# Fitting a minibinder to the loops and strands of MsrB

The binder covers a patch of loops and neighbouring strands on an archaeal peptide methionine sulfoxide reductase, MsrB. This surface offers aromatic rings, charged side chains and exposed backbone.

Target sequence: MTKDLKARLSKLQYEVTQNAGTERPFTGKFYREDREGDYRCICCDHILFDHTMKYDSGCGWPAFYTEHPKAGINKIRDTSHGMVRTEVRCGQCDAHLGHVFNDGPRDKSGIRYCINSASLSFRGEMG

Starting binder, a helical design of 91 residues: GKATEADIEEYAEMIADGGVEKAKSAGKYSPEEYKNRIKRMLANFFRDPNDEELKEKYAEKIIKAAKEAKSEEDARKRILKLGKEALRESQ

Backbone model:
Amino acid sequence: MTKDLKARLSKLQYEVTQNAGTERPFTGKFYREDREGDYRCICCDHILFDHTMKYDSGCGWPAFYTEHPKAGINKIRDTSHGMVRTEVRCGQCDAHLGHVFNDGPRDKSGIRYCINSASLSFRGEMG
Amino acid sequence: GKATEADIEEYAEMIADGGVEKAKSAGKYSPEEYKNRIKRMLANFFRDPNDEELKEKYAEKIIKAAKEAKSEEDARKRILKLGKEALRESQ
Repeated sequence: MTKDLKARLSKLQYEVTQNAGTERPFTGKFYREDREGDYRCICCDHILFDHTMKYDSGCGWPAFYTEHPKAGINKIRDTSHGMVRTEVRCGQCDAHLGHVFNDGPRDKSGIRYCINSASLSFRGEMG
Repeated sequence: GKATEADIEEYAEMIADGGVEKAKSAGKYSPEEYKNRIKRMLANFFRDPNDEELKEKYAEKIIKAAKEAKSEEDARKRILKLGKEALRESQ
């Protein structure tokens, strides 16, 4: 339930997922994460990405070139803060994740999901 | 709407931090990939993230500024100024 989120989530996690905040670049705990496993919505545990979809974009936030087949990520036009971007939200609970861009790897999808670590939890495969 | 002056100040600080970070790791990448990493960083803050001409212009300016800087602090100051210019021009 949404009121459980405020008690369970850190201030940053709540601000990012519920108020569309953005964590500072290069500070997120999953920015340099390279273990095998799944990235799930911190709010509802829905699967969003796995380690094979993650790549080093250099942009300052976790980057993925595609979403997990079950993710169903919601994509919404965002014109806030003087930018015209596409916001992405969890397909299950609509929590804010980040934005998607068209400058991803050309030998793959050509897209870059730029995702806040604060929106994600990580589940290791080797555990 | 347009970015506020507060937005520009905040995002330019992030561009400065990122530009310094990329300059420090530049040797790990080809010159083309180093420039592309800067362009992706700029795309996060530009009004039109697909403005290739503007991204190219400011990525090249940032690379030059980092190369010519006398210290990391000097590089950050130069990149901060360029970040503000880029953000204002992108509006």

All structures and changes in binding described here are computed, not measured. Each candidate is made from the current lead, initially the starting binder, and compared with it. Residues belong to the binder unless marked as the target's.

## Helix 2 and its supporting contacts

The first candidate combines Y11L and R40Q. Y11, in helix 1, rests against target H81 and M83. R40, in helix 2, lies against target S57, D103 and R112 and hydrogen-bonds to that serine's backbone. The modelled interaction gets much weaker. L11 loses target H81, while Q40 gives up target S57 and bonds to the backbone of target D103. Both shorter side chains cover less surface, which may explain the loss.

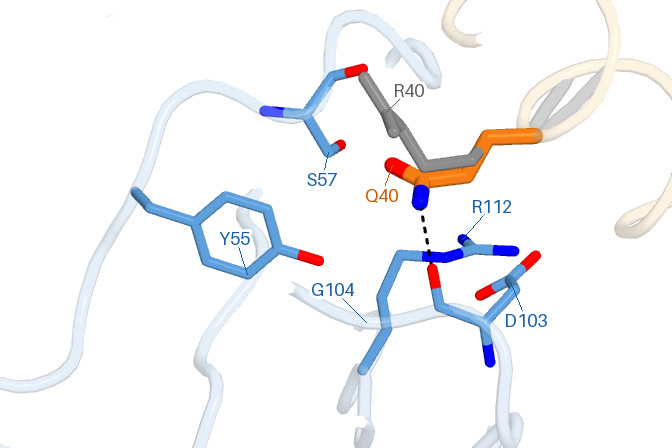
R40Q near target S57, D103 and R112, with the old side chain gray, the new one orange and target residues blue. Each close-up shows one of several predicted models, with close polar atoms joined by dashes; the text follows the consensus of the predictions, so the two can differ.

Next, Y11M accompanies N44Y. N44, in helix 2, touches target W61 and hydrogen-bonds to target R112. This pair weakens the modelled interaction. Y44 reaches target T22, F101 and C114 but drops the arginine bond, and M11 loses target H81. The added packing apparently does not repay those losses.

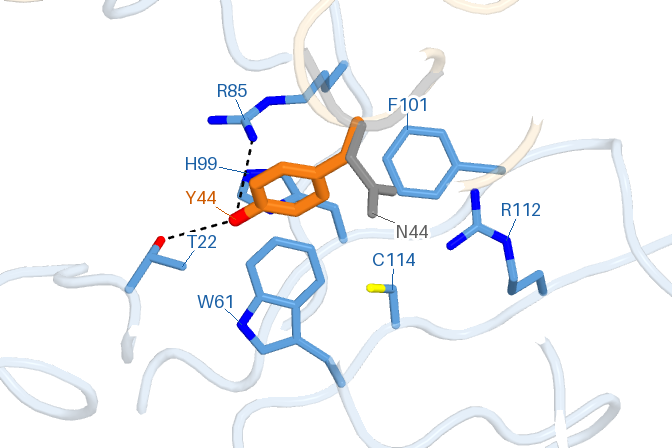
N44Y among target T22, W61, F101, R112 and C114.

E21G removes a helix 1 side chain that leans on target F26, while R40L replaces the arginine beside target S57. The modelled interaction is weaker. G21 has no lasting contact, and L40 stays against target S57 and D103 without hydrogen bonds. Leucine probably supplies only arginine's packing, and glycine may also loosen the helix.

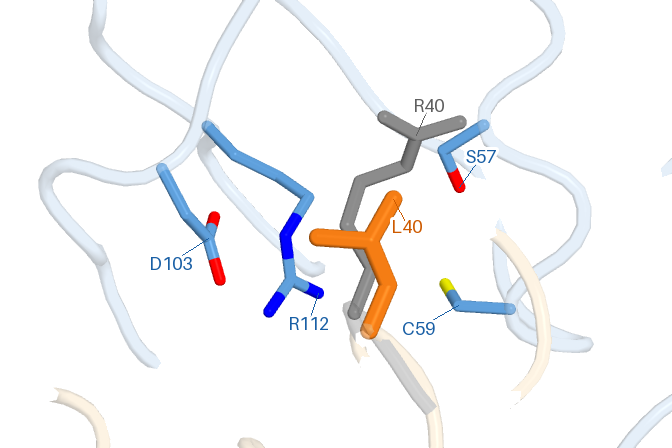
R40L beside target S57, D103 and R112.

## The loop after helix 2

D7N, R47N and P49I come together. D7, in helix 1, hydrogen-bonds to target H81. In the loop, R47 bonds to the backbone of target G82 and V84, and P49 meets target F101. The result is a far weaker modelled interaction. N7 keeps its contacts, but N47 loses target G82 and I49 leaves target F101, making the loop mutations the likelier cause.

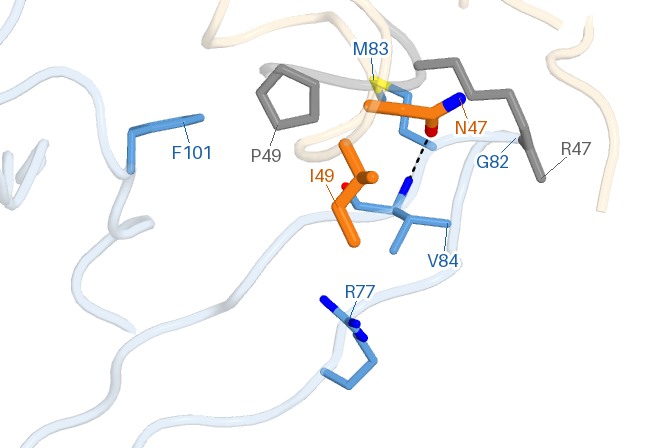
R47N and P49I with target R77, G82, V84 and F101.

F46R changes a loop residue that only grazes target M83, and R47Q replaces the arginine holding target G82 and V84. The modelled interaction weakens sharply. Both new side chains merely brush the target, and the backbone bonds at position 47 disappear. Arginine may be needed to seat this loop.

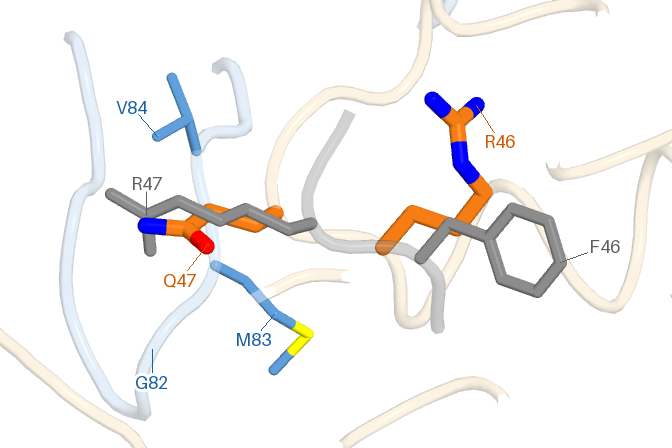
R47Q and F46R beside target G82, M83 and V84.

## Around the target's W61 and D56

M14L alters a helix 1 contact with target P25, while N44A trims the asparagine touching target W61 and R112. The modelled interaction becomes much weaker. Packing against target P25 and W61 survives, and the A44 backbone bonds to target R85, but the bond to target R112 goes. Alanine may be too small and nonpolar here, although M14L could contribute.

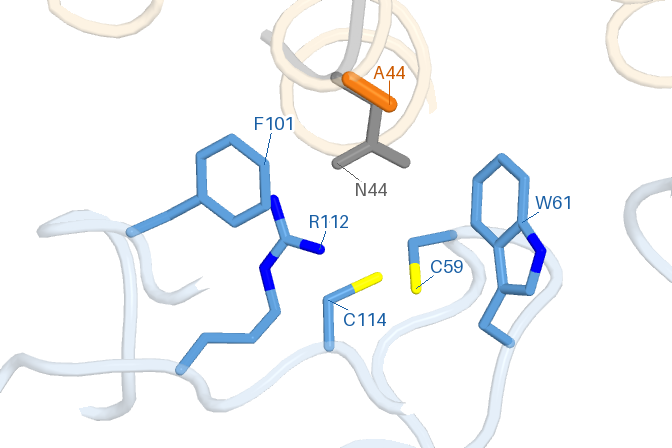
N44A near target W61, F101 and R112.

Y11L, beside target H81 and M83, is now paired with R37F. R37, in helix 2, forms a salt bridge with target D56 and hydrogen-bonds to its backbone. A weaker modelled interaction follows. F37 settles against target S57 and G58 but cannot pair with the aspartate, and L11 again loses target H81. Either loss could matter.

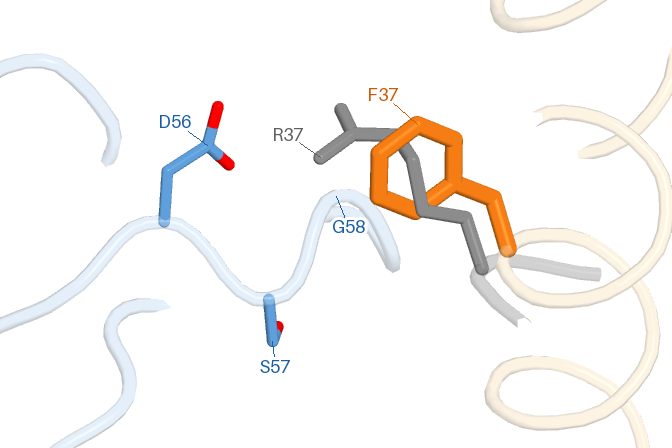
R37F beside target D56, S57 and G58.

R37A shortens that same partner of target D56, and F45H changes a helix 2 ring resting on target W61. Together they make the modelled interaction weaker. A37 touches only target G58, and H45 scarcely reaches the tryptophan. Losing both a charge pair and aromatic packing is a plausible cause.

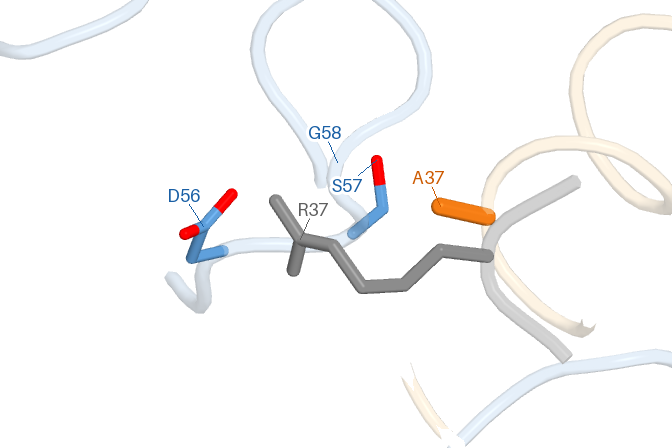
R37A with target D56, S57 and G58.

Y11W enlarges the ring against target H81 and M83, while Y29R replaces a loop tyrosine hydrogen-bonded to target D56. The modelled interaction weakens. W11 keeps both neighbours and R29 gains a salt bridge to the aspartate, though Q91 loses its bond to target G82. These contacts do not clearly explain the result.

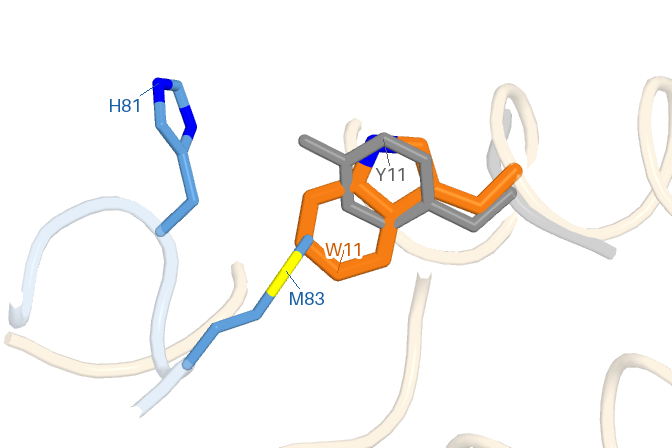
Y11W against target H81 and M83.

R37Y and F46Y place tyrosines at the salt bridge to target D56 and the glancing contact with target M83. The modelled interaction comes out far weaker. Y37 lies against target G58, and Y46 remains peripheral. Y29 also releases target D56, so leaving that charge without either partner is probably costly.

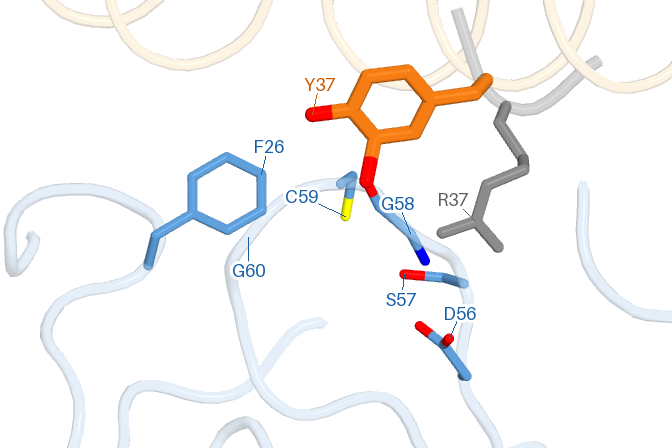
R37Y near target F26, D56 and G58.

Y29Q changes the tyrosine bonded to target D56, and R40K substitutes another positive side chain beside target S57, D103 and R112. This greatly weakens the modelled interaction. Q29 makes no steady contact, and K40 retains only target D103. Charge alone seems unable to reproduce the contacts of arginine's longer side chain and flat, hydrogen-bonding tip.

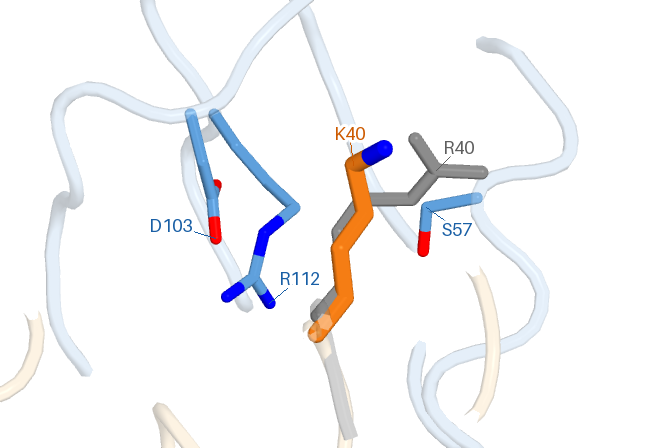
R40K among target S57, D103 and R112.

## Across the faces of both helices

The next candidate carries D7E, S25E and N44H. D7 bonds to target H81, S25 in helix 1 has no regular partner, and N44 contacts target W61 and R112. The modelled interaction gets stronger, and all three mutations enter the current lead. H44 preserves asparagine's contacts, adds packing with target F101 and C114, and bonds through its backbone to target R85. E7 still holds target H81, which now also hydrogen-bonds to Y11, while E25 stays free. A fuller fit at either site could explain the gain.

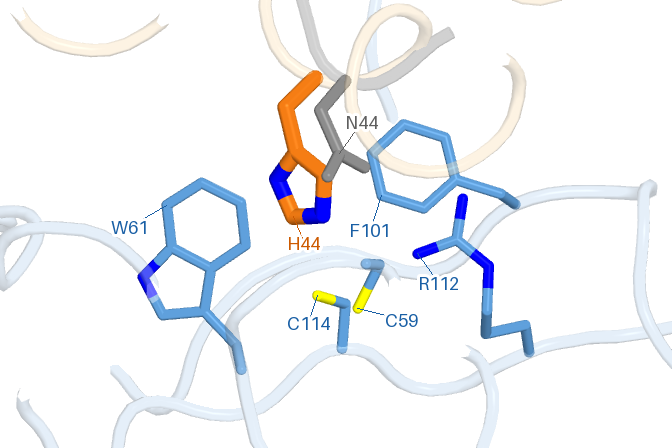
N44H among target W61, F101, R112 and C114.

On this lead, E21R, R40A and F45L change residues that touch target F26, S57 and W61, respectively. The modelled interaction is much weaker. R21 keeps its contact, but A40 retains only its backbone bond to target R112, and L45 loses the tryptophan. The two helix 2 mutations are the likelier cause.

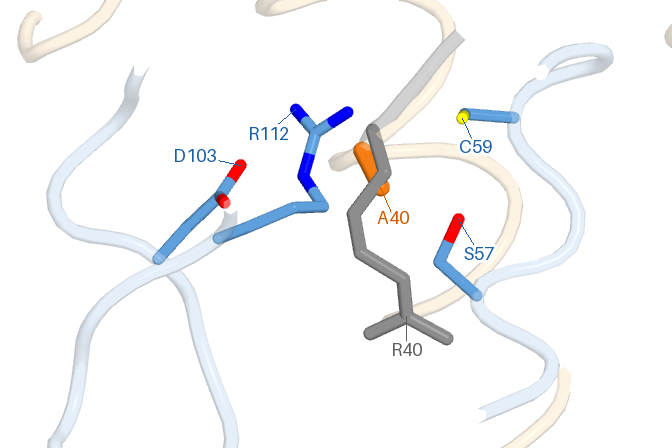
R40A near target S57, D103 and R112.

K22Q is combined with M41F. K22, in helix 1, touches target F26 and bonds to the backbone of target G58, while M41, in helix 2, touches target C59. The modelled interaction strengthens, so both mutations carry forward. Q22 preserves lysine's contacts, and F41 spans target P25, C59 and W61. E25 also gains a salt bridge to target R32, although H44 loses target F101 and R112. The new ring plausibly fills a hydrophobic patch better, but neither mutation is tested alone.

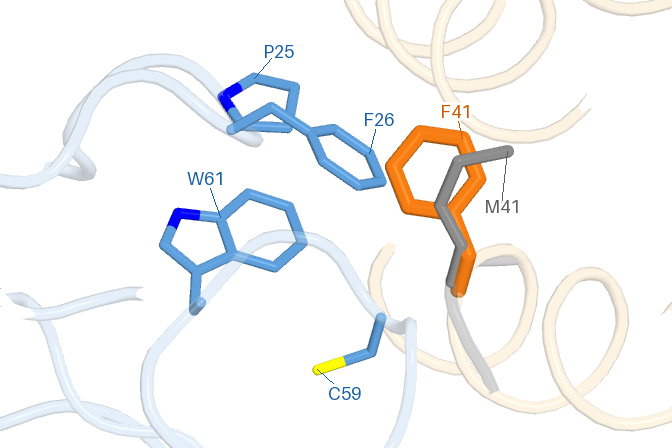
M41F against target P25, F26, C59 and W61.

A3E, E10D and R40D come next. A3, near the binder's N-terminus, skims target H81 and G82, E10 in helix 1 lacks a steady partner, and R40 lies against target S57, D103 and R112. The modelled interaction weakens greatly. D10 gains a salt bridge to target R24, but D40 loses target S57 and puts negative charge beside target D103. Repulsion probably compounds the loss of arginine's contacts.

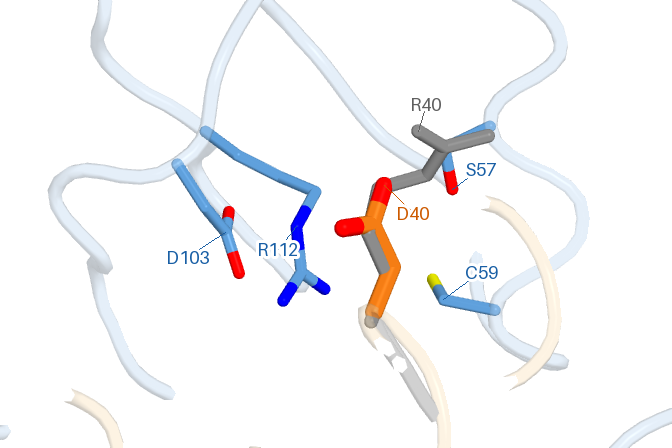
R40D beside target S57, D103 and R112.

Another candidate joins Y11L and F46L to the reversion H44N. Y11 contacts target H81 and M83, F46 brushes that methionine, and H44 meets target W61 and R85. The modelled interaction is about unchanged, and the current lead stays. L11 loses target H81, L46 remains marginal, and N44 adds target F101 and R112. Gains may offset losses, or these positions may tolerate such swaps. Histidine at 44 appears dispensable in this setting.

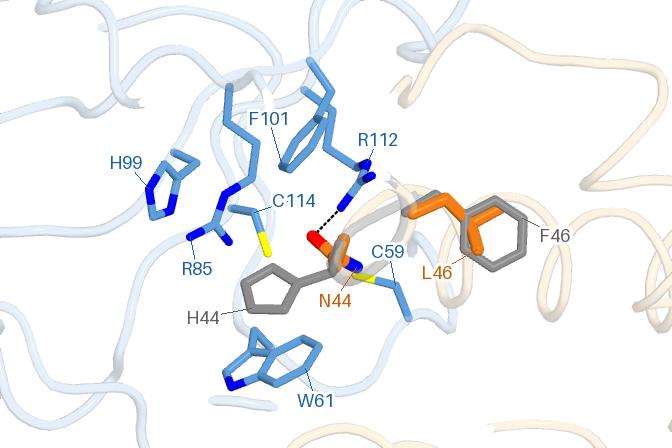
H44N and F46L with target W61, R85, F101 and R112.

## The N-terminus and the edge of helix 1

K2F, E21V and E25M exchange charges for hydrophobic groups. K2 grazes target G82, E21 rests on target F26, and E25 pairs with target R32. The modelled interaction holds roughly steady, and the mutations are not kept. F2 and V21 make much the same contacts as before, while M25 loses the salt bridge, suggesting that this charge pair contributes little.

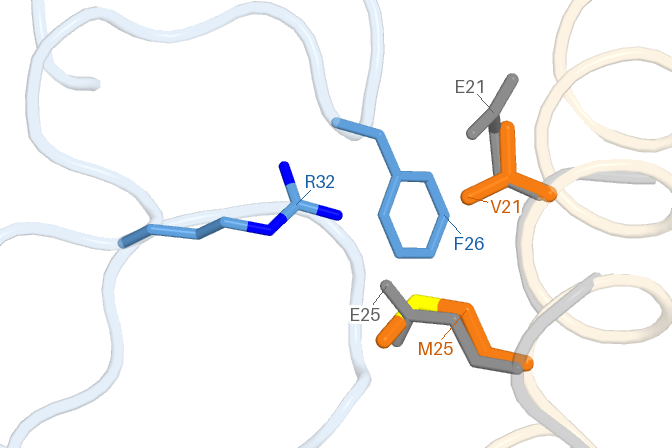
E21V and E25M beside target F26 and R32.

## The whole interface

The best design is the lead formed by adding K22Q and M41F to D7E, S25E and N44H. Its modelled interaction is much stronger than the starting binder's, and its interface is predicted with confidence.

Final sequence: GKATEAEIEEYAEMIADGGVEQAKEAGKYSPEEYKNRIKRFLAHFFRDPNDEELKEKYAEKIIKAAKEAKSEEDARKRILKLGKEALRESQ

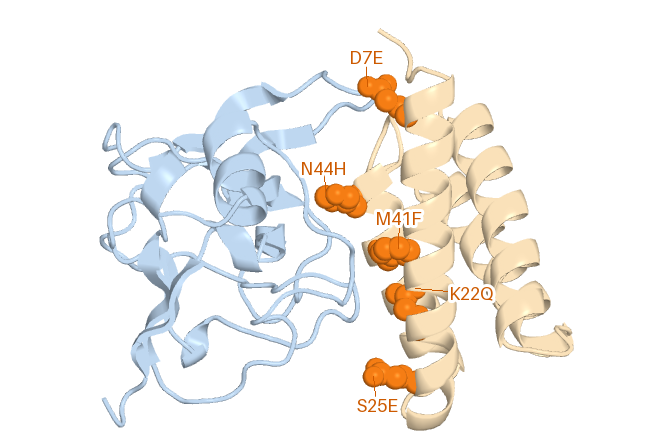
The final complex, with the target pale blue, the binder pale orange and side chains that differ from the start as orange spheres.

Because every candidate carries several mutations, preferences at single positions are inferences. The predictions favor three arginines: R37 pairing with target D56, R40 lying between target S57, D103 and R112, and R47 holding the backbone around target G82. Every candidate that replaces one fares worse.

They also favor aromatic packing around target W61, supplied by F41 and F45, with a medium-sized polar residue, histidine or asparagine, at 44. Supporting contacts come from E7 and Y11 at target H81, Q22 at target G58, and Y29 at target D56. Positions 2, 21 and 25 appear to accept hydrophobic replacements.

The predictions argue against negative charge at 40, against alanine or tyrosine at 44, and against trading the arginines' hydrogen bonds for bulk. They favor added packing that leaves those polar anchors in place.